The target is an AAA family ATPase, possibly a single domain of it, with the sequence: MIIEEVSPGQKALYELATNANGEPELTISVNDQSITVNLAEKEQDVEVLVDISLGEGGTLIEGIGKWYVATIIIPPRTYHMVDTGQVNENGEPIMVPEADHVNPDNIKLCLWGLPEATVPTEGGSL

The starting nanobody, numbered sequentially along the chain, is: EVQLVESGGGLVQAGGSLRLSCVASGITVETHIMAWYRQPPGNERDWVATIYRDFTEYADSVKGRFTVSRDNAKNTLYLQMNSLEPEDTATYYCWDLTTSIWGQGTLVTVSS

Backbone model:
């Protein structure tokens, strides 16, 4: 996973993990609040940006809010060709596309500077 | 592919103004996290300003003097620099943080 800092200041904490289905999940934490994003569910055939923000009253939300906390950038889905085990009329293998699994190494996490009024995150690492 | 080309740098007297442009190709500036950085002579690159959607943010040293904006029809990022000081002397870079692509930079020299 590629980490980029958008602006100076303290940053949210993050954790990349694998769920029970073998799918990568990214958790963003500010103080006692967290949001977990399933990266495989968000992936599309186009680039996807998932914004995590502070909303009204300082609530951590997924989407556009009063202050950006993190932006997760998921590259477009890629495909590989799979042999169906069948042949066409010319005896050539019939191939079909299959989606690649999400590769966490290609995910970019952009961390925004937190507002001064936000309670600092404990044990933050960059 | 993705290219960012800065222009508008030059020599200007203290108290003067310049407008820098960053013309983008291979991306859409409207939907990306775009920033200006500057590198003073002999120093590291310093963050100047960021624009993303309707959000803008500035370094304390430039607040009230510099304005970041974009023209979506021209796919161009701007930095309007007013009340320039000799300490603003630097090579200015635009950066697409979304793709991690930098421009080649444009030199701004502010004479005292």
């Amino acid at each position: 996973m590629i980490i980029e800092e958008v602006s100076p200041g303290q940053k949210a904490l993050y954790e990349l993990a694998t769920n029970a289905n073998g799918e990568p999940e990214l958790t963003i934490s500010v103080n006692d609040q967290s949001i977990t994003v399933n990266l495989a569910e968000k992936e599309q055939d186009v680039e996807v940006l998932v914004d995590i923000s502070l909303g009204e009253g300082g609530t951590l939300i997924e989407g556009i809010g009063k202050w950006y906390v993190a932006t997760i950038i998921i590259p477009p889905r890629t495909y590989h060709m799979v042999d169906t085990g069948q042949v066409n009329e010319n005896g050539e293998p019939i191939m079909v596309p299959e989606a690649d699994h999400v590769n966490p190494d290609n995910i970019k996490l952009c961390l925004w500077g937190l507002p001064e009024a936000t309670v600092p995150t404990e044990g933050g690492s960059l | 592919e993705v290219q960012l080309v800065e222009s508008g740098g030059g020599l200007v007297q203290a108290g003067g103004s310049l407008r820098l442009s960053c013309v983008a190709s291979g991306i859409t500036v409207e939907t990306h996290i775009m920033a200006w950085y500057r590198q003073p002579p002999g120093n590291e690159r310093d963050w100047v300003a960021t624009i993303y959607r309707d959000f803008t943010e500035y370094a304390d040293s430039v607040k009230g003097r510099f304005t970041v904006s974009r023209d979506n029809a021209k796919n161009t990022l701007y930095l309007q620099m007013n009340s320039l000081e000799p300490e603003d002397t630097a090579t200015y870079y635009c950066w697409d943080l979304t793709t991690s692509i930098w421009g080649q930079g444009t030199l701004v020299t502010v004479s005292s």

All structures and outcomes here come from computational prediction, and real binding may differ.

The first mutant changes Y to H at position 52 and R to W at position 53, both in CDR2, and is level with the starting design by the score. H52 keeps the tyrosine's hydrogen bond to target D51 and its packing on target Y68 and W112, but no longer reaches target L49. W53 still touches target I64 and Y68, and replaces the arginine's salt bridge to D51 with a hydrogen bond. Small gains and losses elsewhere, including a new hydrogen bond from binder H32 to target E47, may balance out. The starting design remains the incumbent.

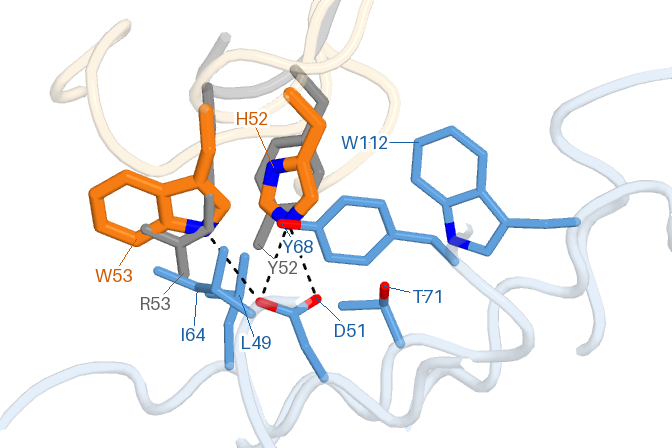
Y to H at position 52 and R to W at position 53 near target D51, I64, Y68 and W112, with old side chains gray, new ones orange and target residues blue. Only one of the repeated predictions is pictured each time, with dashes for its possible hydrogen bonds; a bond that most other predictions lack is treated as absent in the text.

In CDR3, changing L to Q at position 97 and S to N at position 100 gives a far inferior mutant. In the incumbent, L97 lies against target E4, V6 and C110, and both its backbone and S100 hydrogen-bond to target K108. The mutant cannot be placed reliably on the target. A polar amide may suit the leucine's largely nonpolar site poorly, although the two changes are not separated.

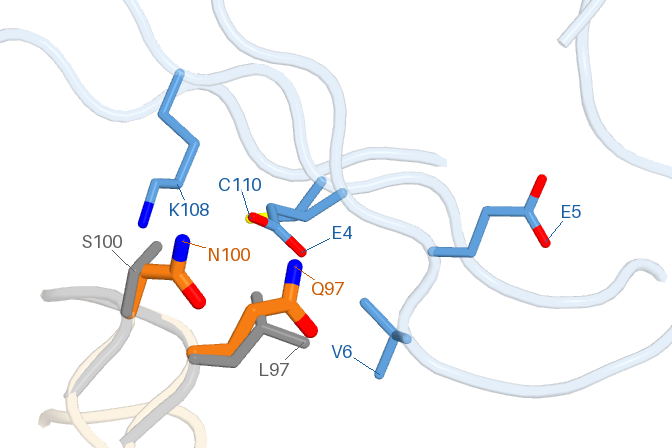
L to Q at position 97 and S to N at position 100, overlaid on the earlier design's pose near target E4, V6, K108 and C110.

A mutant with R to Y at position 53 and F to G at position 55 is far inferior by the score. Its binding mode is uncertain, so only the old CDR2 contacts can be read. Tyrosine cannot reproduce the salt bridge to target D51, and glycine removes a ring that rests on target W67, Y68 and W112. Since the first mutant tolerates an aromatic residue at 53, the missing ring is the likelier cause.

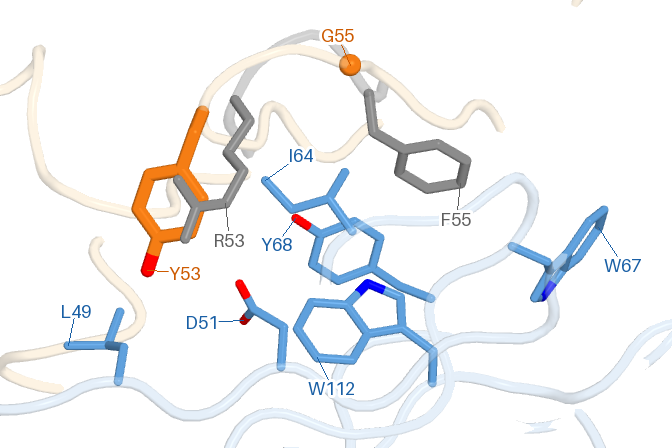
R to Y at position 53 and F to G at position 55 near target D51, W67, Y68 and W112.

Pairing F to K at position 55 with E to D at position 57, also in CDR2, is far inferior to the incumbent. Of the phenylalanine's three aromatic partners on the target, K55 retains only Y68. The shorter D57 gives up the glutamate's hydrogen bond to target S7 and its contact with target W67. Both changes thin the interface, and a flexible, charged chain is probably a poor substitute for a flat ring here.

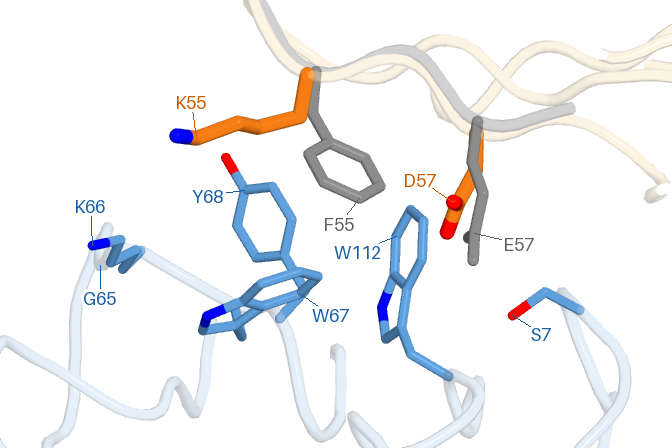
F to K at position 55 and E to D at position 57 near target S7, W67, Y68 and W112.

With I to R at position 33 in CDR1 and L to I at position 97, the score marks the mutant as far inferior. No dependable complex is predicted. Binder I33 normally sits against target T71, C110 and W112, an uncharged patch where a long, charged arginine would be hard to accommodate. Isoleucine at 97 stays nonpolar but branches closer to the backbone, and may also contribute.

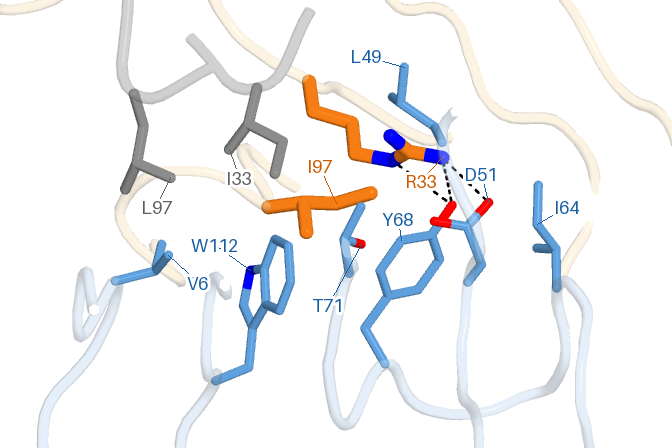
I to R at position 33 and L to I at position 97, with target V6, T71 and W112 among the residues drawn.

The single change of E to Y at position 57 is far inferior. The ring touches target S7 and W112, but the hydrogen bond to S7 and the contact with target W67 disappear. Binder F55 also loses W112, while binder T98 loses target I73 and its backbone hydrogen bond to target K108. The bulkier residue appears to compete with F55 and disturb the fit as far away as CDR3.

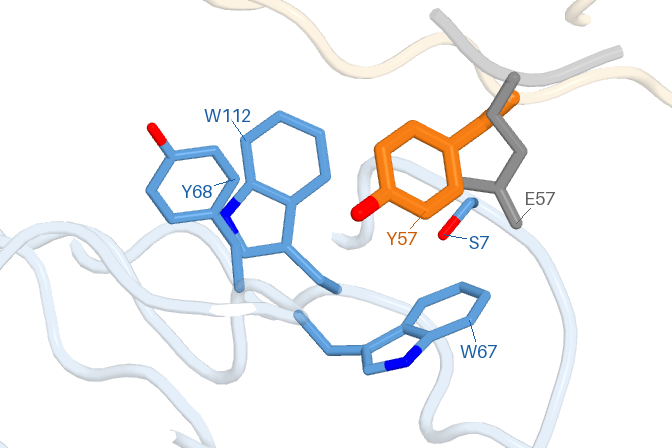
E to Y at position 57 near target S7, W67, Y68 and W112.

Changing Y to F at position 52 and S to T at position 100 yields a mutant that is inferior by the score. F52 preserves packing on target L49, Y68 and W112 but lacks the hydroxyl that bonds to target D51. T100 hydrogen-bonds to target K108 just as serine does. The D51 contact is the visible loss, but this pair cannot show whether that loss or the threonine's extra methyl group is responsible.

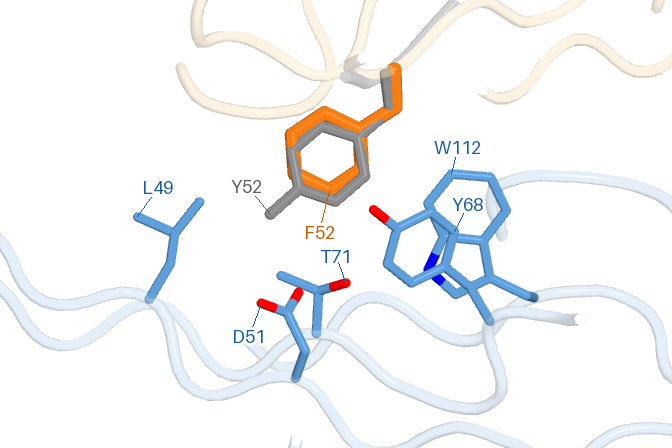
Y to F at position 52 near target L49, D51, Y68 and W112.

Two CDR3 changes, W to L at position 95 and T to N at position 99, give a superior mutant. L95 has no consistent contact with the target, whereas the tryptophan leans on target E4. N99 only grazes target E47 and K108, much as the threonine grazes K108. These contacts do not explain the gain, though they suggest that the tryptophan's packing is dispensable. Both changes are carried forward in the new incumbent.

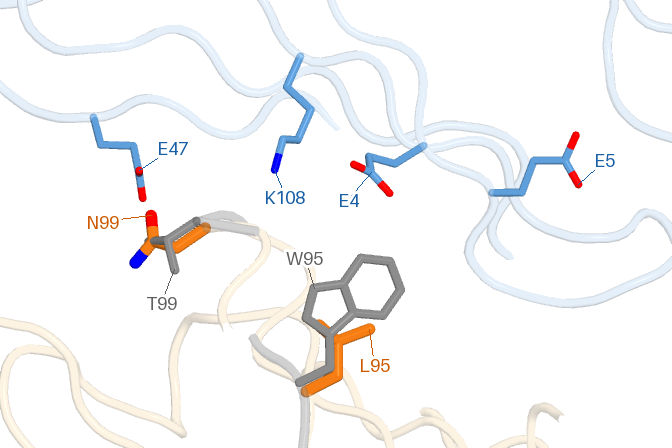
W to L at position 95 and T to N at position 99 near target E4, E47 and K108.

Combining T to V at position 50 with E to D at position 57 in CDR2 is superior by the score. Valine meets the same target residues as threonine, V6 and W112, with a methyl group in place of a hydroxyl, which plausibly suits these nonpolar partners. D57 gives up the hydrogen bond to target S7 and only brushes S7 and W67, while binder framework residue W47 gains a hydrogen bond to the backbone of target V6. Neither change can be credited alone, but tolerance of D57 here points to K55 as the main liability in the earlier pair. This mutant becomes the incumbent.

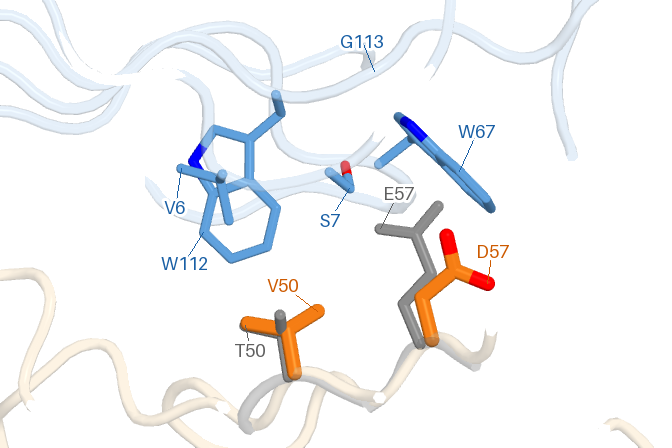
T to V at position 50 and E to D at position 57 near target V6, S7, W67 and W112.

The mutant carrying F to M at position 55 and N to W at position 99 is inferior to this incumbent. Methionine holds on to target Y68 and W112 but misses W67. W99 packs against target E47 and hydrogen-bonds to it, yet binder T98 loses its backbone bond to target K108 and binder I33 loses contact with target V6. The added contact seems not to repay these losses.

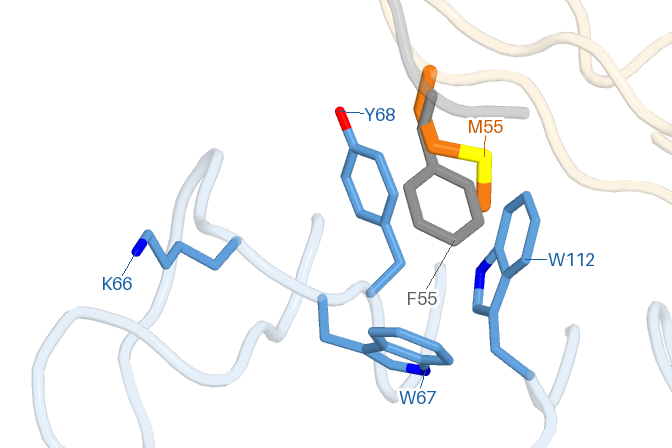
F to M at position 55 near target W67, Y68 and W112.

Changing R to P at position 53 and L to G at position 97 is far inferior, and the prediction settles on no trustworthy arrangement. Proline removes the arginine's bonds to target D51 and Y68 and constrains the CDR2 backbone. Glycine removes the side chain that covers target V6 and C110 and may loosen CDR3. Either change could account for the result.

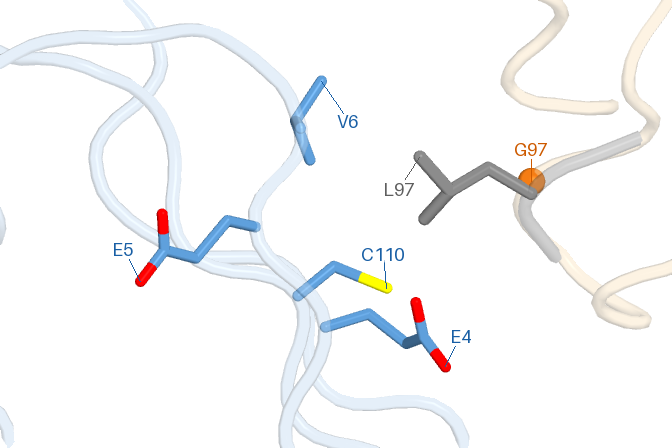
L to G at position 97, overlaid on the earlier design's pose near target E4, V6 and C110.

On its own, Y to F at position 52 leaves the score essentially unchanged. The ring again contacts target L49, Y68 and W112 without bonding to D51, and binder D57 picks up packing on target W67. The tyrosine hydroxyl therefore appears dispensable. This casts suspicion on T100 in the earlier pair, although the background has since changed. The incumbent is retained.

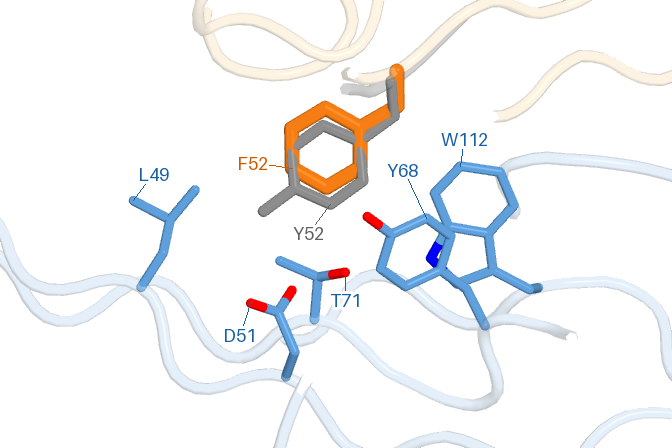
Y to F at position 52 beside target L49, D51, Y68 and W112.

By the score, F to R at position 55 is far inferior. Like lysine before it, arginine touches only target Y68 and leaves W67 and W112. With no accompanying change, this mutant establishes the importance of position 55. Although cations can interact favorably with aromatic rings, this cluster seems to prefer a nonpolar ring that reaches all three.

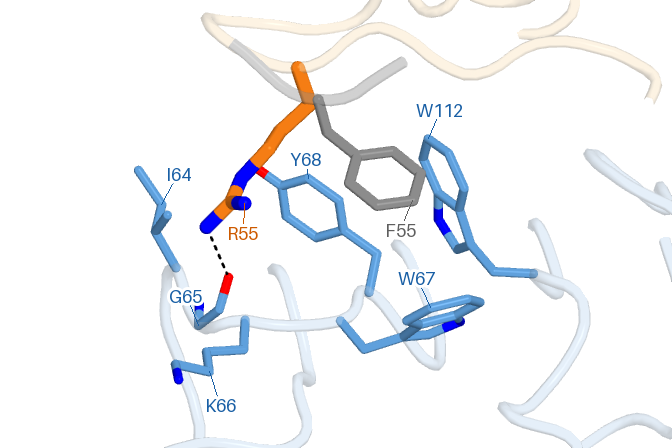
F to R at position 55 near target W67, Y68 and W112.

In CDR2, R to V at position 53 with D to G at position 54 is on a par with the incumbent, which stays in place. V53 loses the salt bridge to target D51 but still packs on target I64 and hydrogen-bonds to target Y68 through its backbone. Position 54 has no lasting target contact with either residue. Together with the W53 mutant, this suggests that the salt bridge from 53 is optional, at least alongside these companion changes.

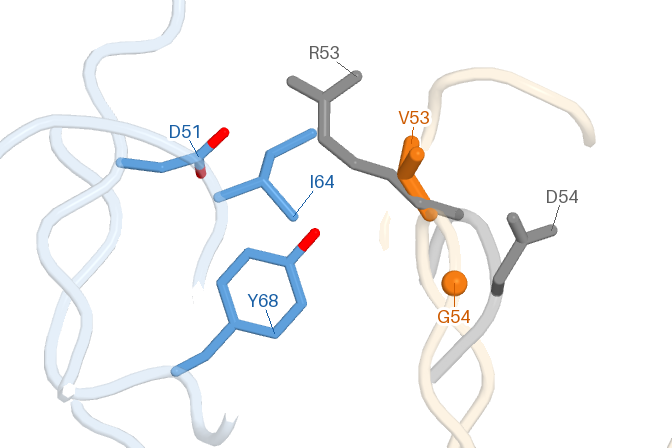
R to V at position 53 and D to G at position 54 near target D51, I64 and Y68.

Shortening I to V at position 33 makes the design far inferior by the score. Valine still reaches target V6 and W112, but not T71 or C110. Binder Y52 now touches T71, and binder L97 loses its backbone hydrogen bond to target K108. So large an effect from one carbon suggests that isoleucine fills this site closely and helps hold CDR3 in place.

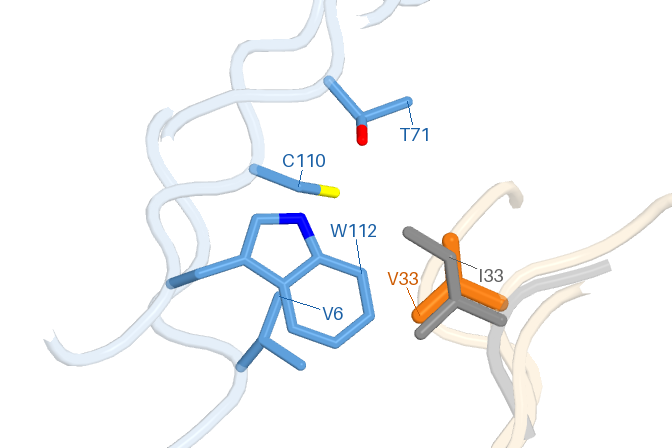
I to V at position 33 near target V6, T71, C110 and W112.

Enlarging the same residue, I to F at position 33, is far inferior as well. The mutant has no reliable predicted position on the target, so its contacts cannot be assigned. The rigid ring is probably too large for the space among target V6, T71, C110 and W112. With both a smaller and a larger nonpolar residue disfavored, shape seems to matter as well as hydrophobicity.

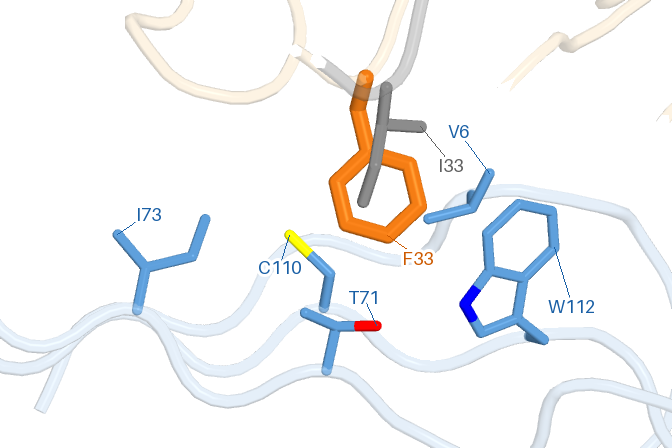
I to F at position 33 near target V6, T71, I73, C110 and W112.

The change of Y to R at position 52 produces a superior mutant. Arginine maintains packing on target L49, Y68 and W112 and turns the hydrogen bond with target D51 into a salt bridge, although binder W47 loses its bond to the backbone of target V6. Since deleting the tyrosine hydroxyl makes little difference, the gain probably comes from pairing a positive charge with D51 while preserving the packing. R52 joins the incumbent.

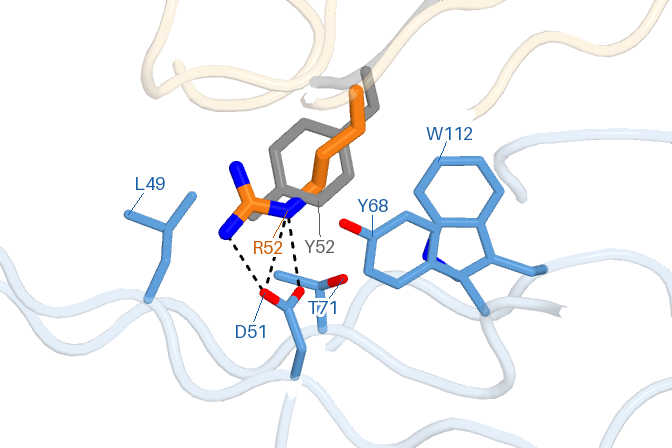
Y to R at position 52 near target L49, D51, Y68 and W112.

Against that design, I to F at position 33 with R to K at position 53 is far inferior by the score. Again no well-defined complex emerges. Lysine keeps the charge that arginine presents to target D51, but F33 alone already has this effect, so the mutant says little about position 53.

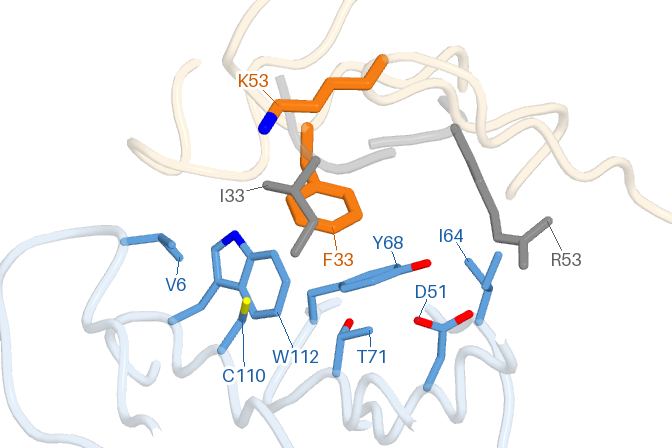
I to F at position 33 and R to K at position 53 near target D51, I64, T71, C110 and W112.

Changing D to I at position 57 and S to H at position 100 gives a far inferior mutant, whose placement on the target is unresolved. In the incumbent, D57 rests against target W67, and S100 hydrogen-bonds to target E4 and K108. Histidine may be too bulky for the serine's polar site, and isoleucine removes an acidic group from CDR2, but their effects cannot be separated.

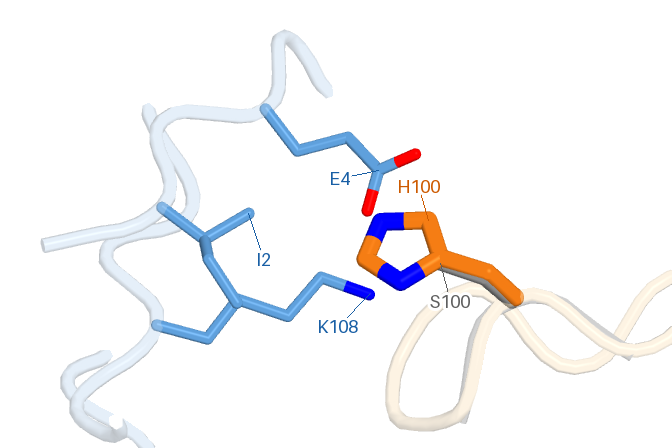
S to H at position 100, overlaid on the earlier design's pose near target I2, E4 and K108.

The best design overall carries T to V at position 50, Y to R at position 52, E to D at position 57, W to L at position 95 and T to N at position 99. It is far superior to the start by the score, and its interface is predicted with confidence.

Its sequence is: EVQLVESGGGLVQAGGSLRLSCVASGITVETHIMAWYRQPPGNERDWVAVIRRDFTDYADSVKGRFTVSRDNAKNTLYLQMNSLEPEDTATYYCLDLTNSIWGQGTLVTVSS

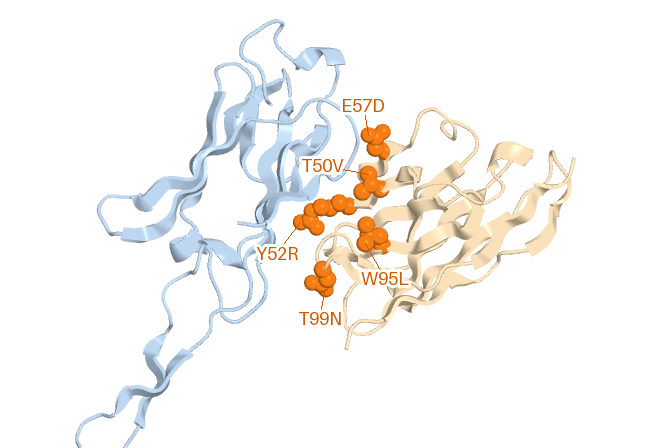
The whole final complex, with the target pale blue, the binder pale orange and side chains that differ from the start as orange spheres.

The predictions favor a binder that fits closely around target W112 and its neighbors. Binder position 33 calls for isoleucine against target V6, T71, C110 and W112, and position 55 for phenylalanine against target W67, Y68 and W112. These have the clearest support from single changes. Binder V50 and L97 add nonpolar cover over target V6, although neither position is tested alone, and framework W47 rests on target S7 and P8. At binder position 52, the preferred residue is arginine, which both packs and pairs with target D51. Position 53 is more permissive, accepting valine or tryptophan in paired changes that preserve contact with target I64 and Y68.

The predictions also favor an acidic residue at binder position 57, a small serine at 100, and intact backbone hydrogen bonds from 97 and 98 to target K108. They argue against resizing the side chain at 33, placing a positive charge at 55 or putting a bulky ring at 57. Every mutant that replaces L97 or S100 is inferior, so both are best kept, with the caveat that each of those mutants carries a second change.